Researcher: How can a small helical protein cover a long, largely greasy surface that crosses helices and strands and is dotted with charges? That is the problem posed by this site on MngR, the mannosyl-D-glycerate transport/metabolism system repressor from Lactobacillales.

The target sequence is: MKYKIERPLYQQIALKLAQQVADGTYEEGTKLHARSTLAQSFGVSAETTRKAVQVLDDLGIMESYHGSGTLVASKEKAQIYVRQFKDKETIENMRNNLLKSVDRQQKEWQNFGELLNELVAHTRQSYDLNSFLPYELEITEQAQHLDRTIADLNIWQATGATIVGLMHKEKMLVSPGPYVKIGKNDLIYFVGNEYSLQRMRDFFYK

The starting 72-residue minibinder is: NSISPNASFEEILKPIQYHPQMYDGMKIFLERWPDSLLEELLSRLKADKDNMTDFTKAMIKMVEDILEKNAQ

Computed backbone of the complex, before any changes:
């Protein structure tokens, strides 16, 4: 799905007109053609043109007068409008690109986790799984910190443990992301030193 | 599990902020795997030429570094 926001046509025309005022194509005091002529020049309906001119009239960039004409009222206000619109569009594009990047990263981690699960399932016959499996801790209703995200808990700083997996409803999440919430009946898989297991127990059950 | 399209910048930045921790955690986990399983993982990652993203390249390097260290 594209993250681009589409603007109504009348807003696009209003922006084009404001840009022409701001860059001096139409000087202050210039009387523009009737709205029907403007509609033809932009290739849009008279209603779309009327809405666009109304936006600029409300902003003080243009003024309507008798005979269906339009007067250019303020270059400065046009320059402000164009700058504000450009700044808002830039911020929205940055936000949308960050959202897309986050979604891609989560999918790549999920696909990698599925590969790891497949490999472990296919090789279980020859290995003592306990010799290379991480520690585990069951999360019950009596645990503290339920329904908080991994990012909010700062587990490494509190325990020295690094979470490498989370079992939720018989589904393993390998290397769970920071927005994953730890809930009732989850199993936490983690690595650490010999003190980390007890510190993890104390963190959730003290 | 995806972030809402209307999420604030704080919500968007949290996953990126913790991204290095996810790599470090995975490295620690994979360091406990037998070399034979790591070699099979490496083969599977390299075989998927159509999915040779920056992520997959990072995983390949991680597994190669572990195997090289184990060979010493």
């Amino acid at each position: 799905m594209k993250y681009k926001i589409e603007r109504p046509l009348y807003q696009q025309i209003a922006l084009k007109l404001a840009q022409q005022v701001a860059d001096g194509t139409y000087e202050e005091g210039t009387k523009l053609h009737a709205r029907s002529t403007l509609a033809q020049s932009f290739g849009v309906s008279a209603e779309t043109t009327r809405k666009a001119v109304q936006v600029l009239d409300d902003l003080g960039i243009m003024e309507s007068y008798h005979g269906s004409g339009t007067l250019v009222a303020s270059k400065e206000k046009a320059q402000i409008y164009v700058r504000q619109f450009k700044d808002k569009e830039t911020i929205e594009n940055m936000r949308n690109n960050l959202l897309k990047s986050v979604d891609r990263q989560q999918k790549e981690w999920q696909n990698f986790g599925e590969l790891l699960n497949e490999l472990v399932a296919h090789t279980r016959q020859s290995y003592d799984l306990n010799s290379f499996l991480p520690y585990e801790l069951e999360i019950t209703e009596q645990a503290q910190h339920l329904d908080r995200t991994i990012a909010d808990l700062n587990i490494w700083q509190a325990t020295g443990a690094t979470i490498v997996g989370l079992m939720h409803k018989e589904k393993m999440l390998v290397s769970p992301g920071p927005y994953v919430k730890i809930g009732k009946n989850d199993l936490i898989y983690f690595v650490g030193n010999e003190y980390s297991l007890q510190r993890m127990r104390d963190f959730f059950y003290k | 599990n995806s972030i809402s399209p209307n999420a604030s910048f704080e919500e968007i930045l949290k996953p990126i902020q913790y991204h290095p921790q996810m790599y470090d955690g995975m490295k620690i986990f994979l360091e406990r795997w037998p070399d034979s399983l790591l070699e099979e993982l490496l083969s599977r990652l390299k075989a998927d030429k159509d999915n040779m993203t920056d992520f997959t390249k990072a995983m390949i390097k991680m597994v190669e570094d572990i195997l090289e260290k184990n060979a010493q």

Modeller: Every structure and binding effect here comes from prediction, not laboratory measurement. Each candidate carries swaps in the binder and is compared with the parent sequence, the best design so far.

Researcher: Do N1->S, I3->F and Q21->I together help or hurt?

Modeller: They help predicted binding, and this becomes the parent sequence. In the first helix, Q21 has no steady partner, whereas I21 nestles against the target's P134, V164, V174 and Y189, a patch suited to a nonpolar side chain. In the opening loop, F3 keeps the target's L99 and V102 but loses Y179, and S1 makes only glancing contact. The pose also shifts, so no single swap can take the credit.

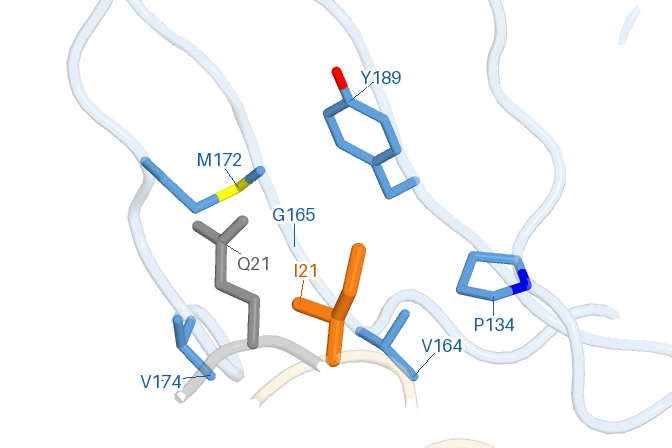
Q21->I is shown near target P134, V164, V174 and Y189, with the old side chain gray, the new one orange and target residues blue. The close-ups each come from a single predicted structure, whose polar contacts are dashed; a bond that most other predictions lack is treated as absent in the text.

Researcher: Say whether L45->M with F55->R raises binding.

Modeller: It doesn't; predicted binding drops sharply. L45 in the second helix and F55 in the third both lean on the target's F112, and F55 also covers E108 and W109. The candidate cannot be placed reliably, so its contacts are unknown.

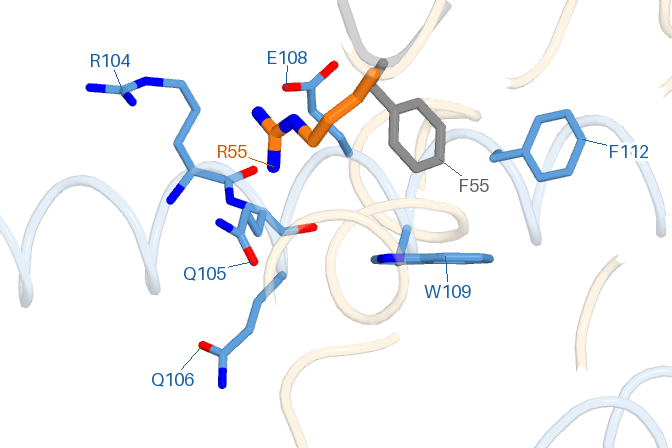
F55->R is overlaid on the parent's pose near target E108, W109 and F112.

Researcher: What happens to affinity with L45->F?

Modeller: Predicted affinity falls. Phenylalanine meets the same target residues, F112 and L115, but the binder shifts and its I21 leaves P134. The ring may be too bulky to fit without moving the rest.

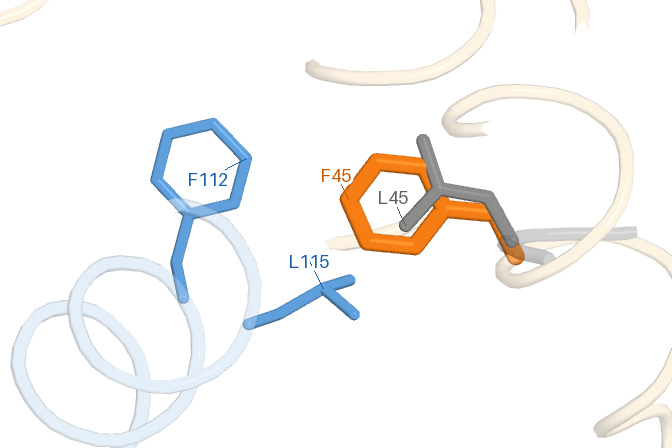
L45->F is shown beside target F112 and L115, with the old binder overlaid on the new pose.

Researcher: Is the candidate with Y23->F and F55->Y worse at binding than the parent sequence?

Modeller: Yes, far worse in the prediction. One hydroxyl goes and another arrives, yet both rings keep their partners, including the target's W109. The pose shifts and binder H19 loses target Q105. A hydroxyl may be unwelcome at 55, but the swaps can't be separated.

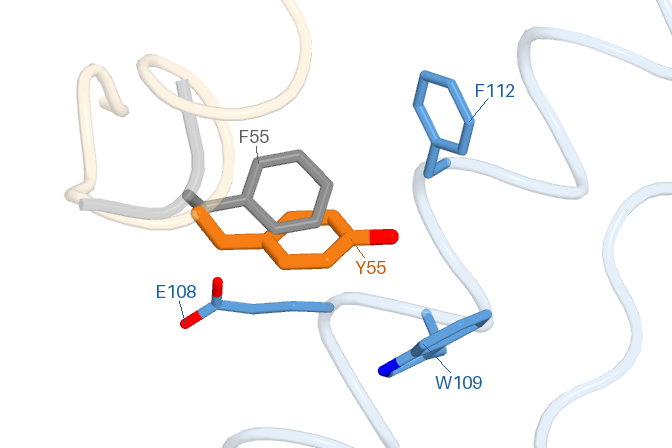
F55->Y is shown against target E108, W109 and F112.

Researcher: Does L37->M with L45->W help or hurt?

Modeller: It hurts predicted binding. In the second helix, M37 keeps the target's T123 and trades Y127 for F132, while W45 stays on F112 and L115. Binder I21 again leaves P134, consistent with a large ring at 45 displacing the binder, though M37 may contribute.

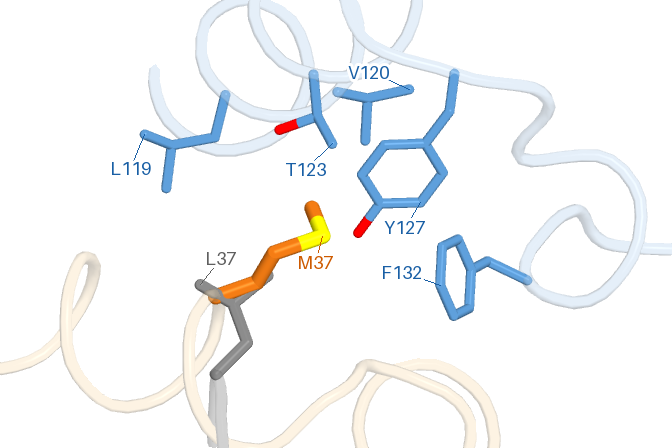
L37->M is shown near target T123, Y127 and F132.

Researcher: Say whether L13->I with L41->I raises binding.

Modeller: No, it is predicted to lower it. In the first helix, I13 only grazes the target's L98, which leucine rests against. In the second, I41 keeps F112, L116 and L119 but loses L115. Isoleucine branches closer to the backbone, which may spoil either fit.

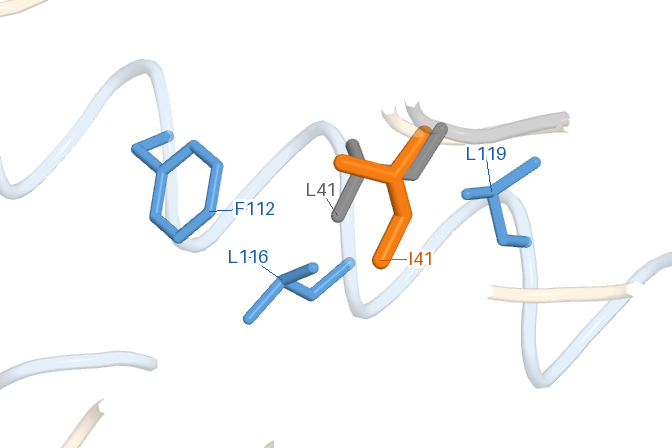
L41->I is shown near target F112, L116 and L119, with the old binder overlaid on the new pose.

Researcher: What happens to affinity with L41->F?

Modeller: Computed affinity falls steeply. The ring touches the target's F112, L115, L116 and L119, just as leucine does, so the contacts hardly explain the loss. I infer that this spot demands a particular shape as well as greasiness.

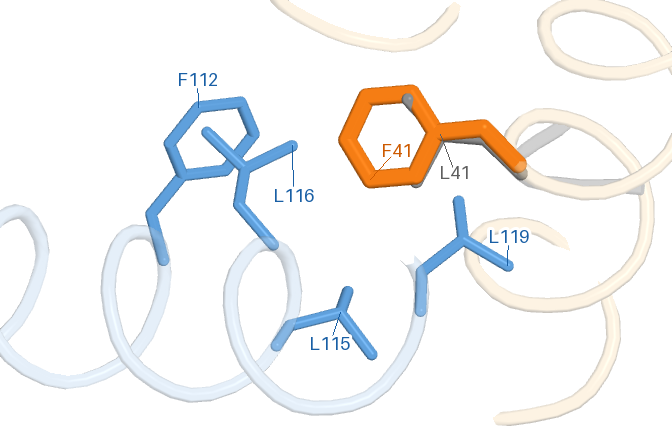
L41->F is shown among target F112, L115, L116 and L119.

Researcher: Is the F29->L candidate worse at binding?

Modeller: No, they're predicted to be comparable, and the parent sequence stays. As the pose shifts, this first-helix residue moves from the target's L129 and F132 to P134 and V191, perhaps exchanging one nonpolar patch for an equivalent one.

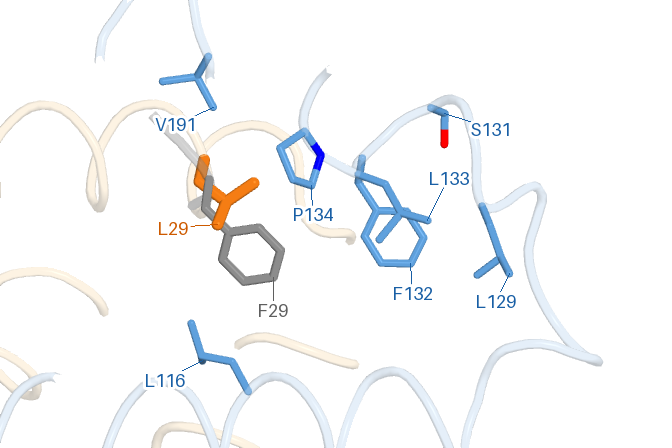
F29->L is shown near target L129, F132, P134 and V191.

Researcher: Do F9->L, I21->W and Y23->L help or hurt?

Modeller: They hurt, by prediction. F9 lies on the target's I91, R95 and L98, whereas L9 merely brushes L98. W21 abandons the patch around V164 for W156, and L23 stays on W109. Too little reach at 9 or too much bulk at 21 could be responsible.

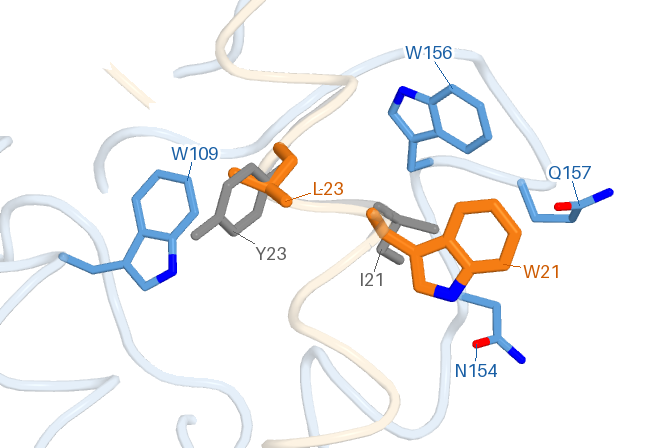
I21->W and Y23->L are shown near target W109 and W156, with the old binder overlaid on the new pose.

Researcher: Say whether M26->I, F29->Y and T56->K raise binding.

Modeller: They don't; modelled binding weakens. M26, in the first helix, spans the target's W109, F112, L116 and F132, but the shorter isoleucine reaches only W109 and F112. Y29 sits loosely where phenylalanine is snug, and K56 in the third helix finds no steady partner. The blame may be shared.

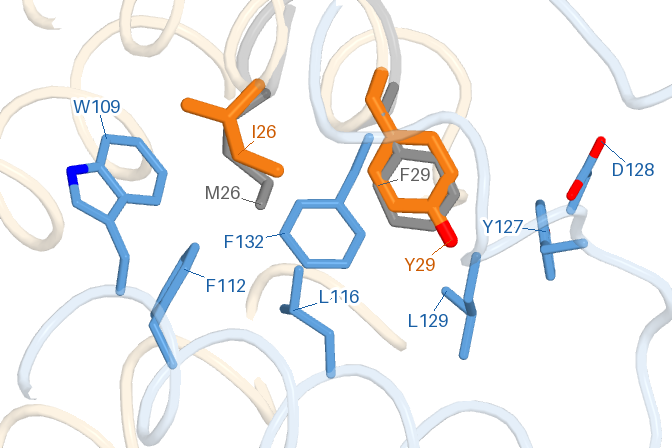
F29->Y and M26->I are shown near target W109, F112, L116 and F132.

Researcher: What happens to affinity with F55->R alone?

Modeller: Predicted affinity plunges, and again no reliable pose emerges. This swap is therefore damaging without L45->M. The target's E108 might seem to invite arginine, but a charged group is probably a poor cover for the rings of W109 and F112.

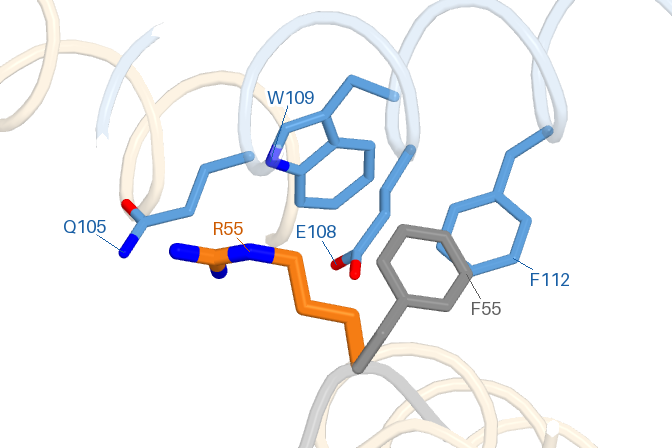
F55->R is shown near target E108, W109 and F112.

Researcher: Is the candidate with S1->W, N6->E and M26->L worse at binding?

Modeller: Yes, much worse as modelled. In the opening loop, W1 has no lasting contact and E6, like asparagine, only skims the target's R95. L26 loses L116 and F132, as isoleucine does. Methionine's reach may matter, though it isn't isolated here.

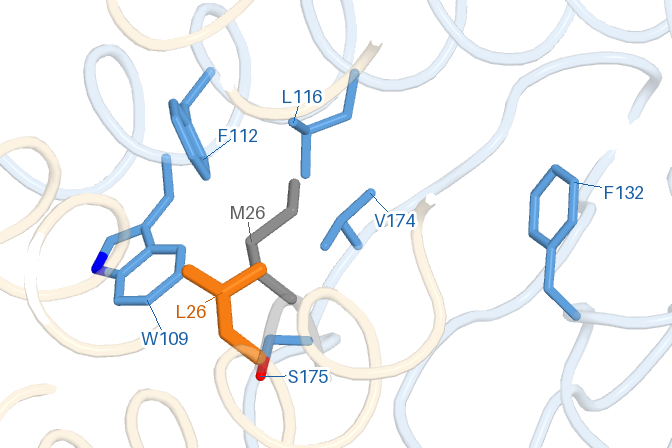
M26->L is shown near target W109, F112, L116 and F132.

Researcher: Does A7->K help or hurt?

Modeller: It helps predicted binding, giving a new parent sequence. Alanine's backbone hydrogen-bonds to the target's R95, yet lysine in this loop makes no steady contact. The pose shifts, bringing binder P15 onto target P178 and Y179 while binder F3 leaves L99 and V102. These contacts don't clearly explain the gain.

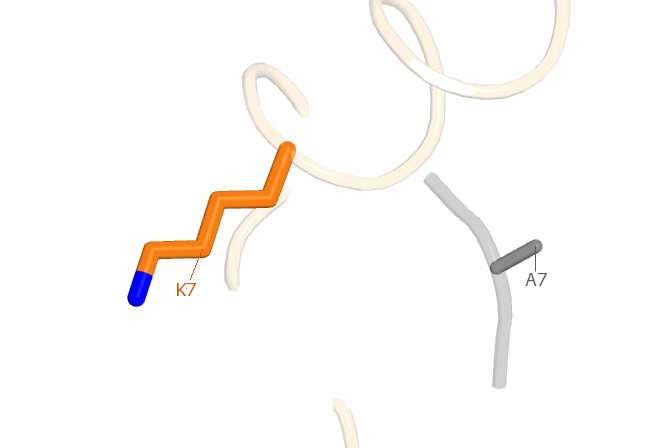
A7->K is shown with the old binder overlaid on the new pose and no target residue near enough to draw.

Researcher: Say whether K14->H, G25->I and M59->T raise binding.

Modeller: They don't; predicted binding is far lower, with no trustworthy pose. In the parent sequence, K14 grazes the target's A151 and D152, G25 lies close to T162, V164 and V191, and M59 in the third helix rests on W109 and F112. Crowding at 25 or lost cover at 59 is plausible but unproven.

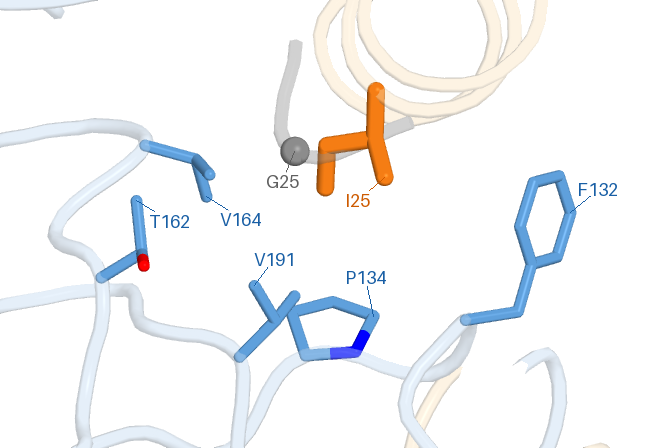
G25->I is shown near target T162, V164 and V191.

Researcher: What happens to affinity with M22->R and W33->F?

Modeller: Expected affinity falls a long way. In the first helix, R22 keeps the target's W109 and hydrogen-bonds to Q106, but loses S175. In the following loop, F33 touches Y127 instead of tryptophan's L116, V120 and F132. Either change could be costly.

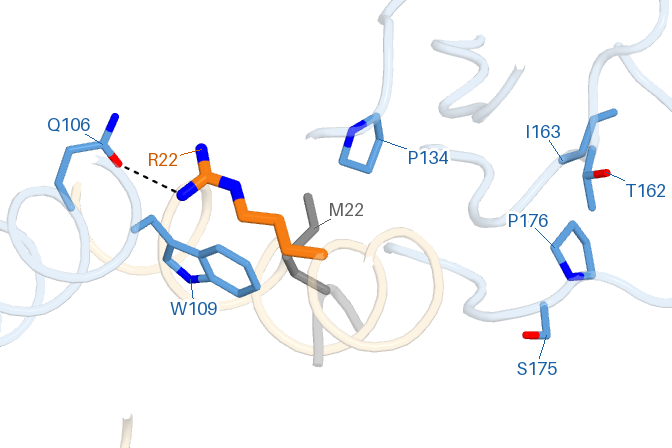
M22->R is shown near target Q106, W109 and S175.

Researcher: Is the candidate with H19->N and M22->R worse at binding?

Modeller: Yes, it is predicted to be worse. N19 keeps histidine's hydrogen bond to the target's W109 but no longer lies against that ring or Q105. R22 again bonds to Q106. Both arginine candidates lose ground, suggesting that this bond doesn't repay placing a charge here, though neither isolates it.

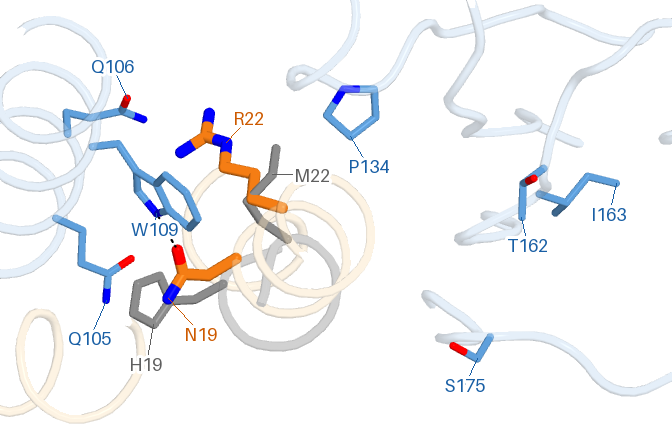
M22->R and H19->N are shown near target Q105, Q106 and W109.

Researcher: Does M26->V help or hurt?

Modeller: It hurts in the model. Valine keeps the target's W109 and F112 and picks up F132, but loses L116, V164 and S175 as the pose shifts. Every replacement at 26 loses L116, and this lone swap supports the inference that a long, flexible side chain fits best.

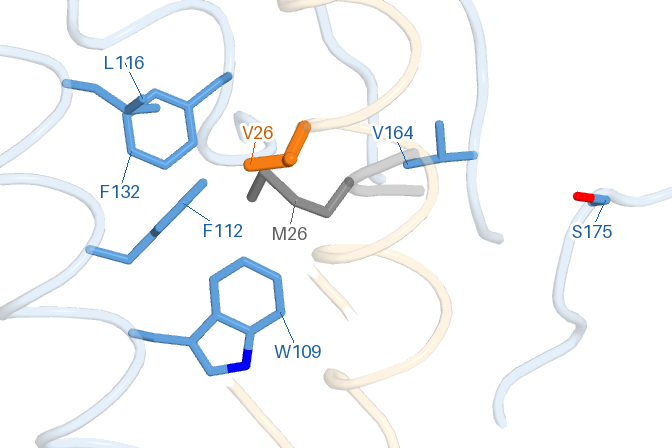
M26->V is shown near target W109, F112, L116 and V164.

Researcher: Say whether D24->L with W33->F raises binding.

Modeller: It does, by prediction, and both swaps are kept. D24 in the first helix has no steady partner, while L24 settles on the target's V164 and S175, plausibly extending the nonpolar cover of the strands. F33 now retains L116 and V120 and trades F132 for Y127. Phenylalanine is thus compatible with a gain, but neither swap is tested alone.

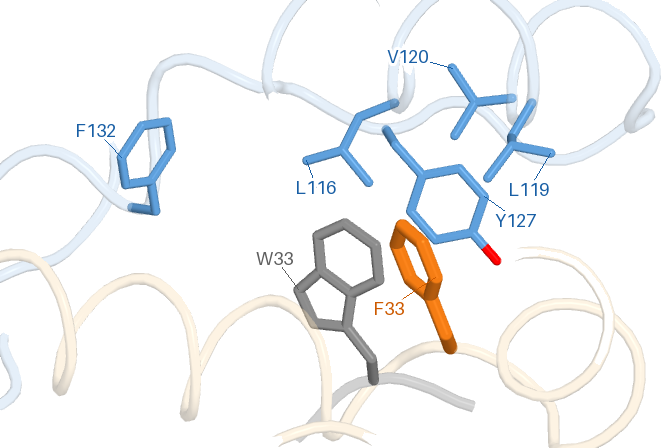
W33->F is shown near target L116, V120, Y127 and F132.

Researcher: Which design comes out best?

Modeller: That one, which is predicted to bind far better than the start, with a confidently modelled interface. It carries N1->S, I3->F, A7->K, Q21->I, D24->L and W33->F.

Its sequence is: SSFSPNKSFEEILKPIQYHPIMYLGMKIFLERFPDSLLEELLSRLKADKDNMTDFTKAMIKMVEDILEKNAQ

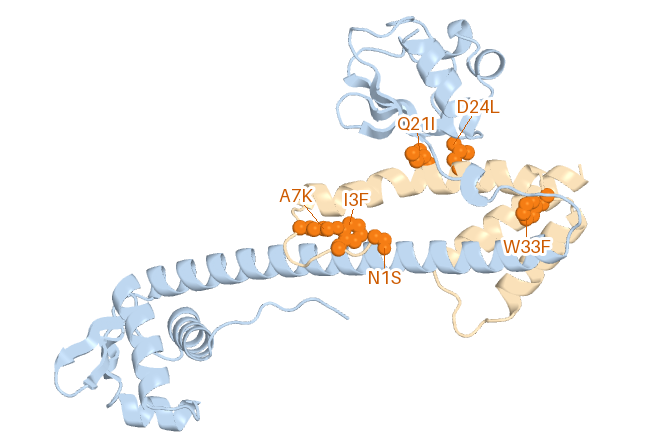
The whole final complex shows the target in pale blue, the binder in pale orange and side chains that differ from the start as orange spheres.

Researcher: What does this target want from a binder?

Modeller: The predictions favor closely fitted nonpolar side chains. Against the target's helical stretch from W109 to L119, they favor methionine at binder position 26, leucine at 41 and 45, and phenylalanine at 55. Against the strands around V164, they favor I21 and L24, though both arrive with other swaps. Binder F9 covers the target's I91 and L98, F33 covers L116 and V120, and position 29 accepts phenylalanine or leucine. Polar contacts complete the modelled interface: binder R44 with target E118, T53 with E108, and the opening loop's backbone with R95.

The predictions argue against rings at 41 or 45, shorter branched residues at 26 and arginine at 55. With less certainty, they also disfavor arginine at 22, tryptophan at 21 and tyrosine at 55.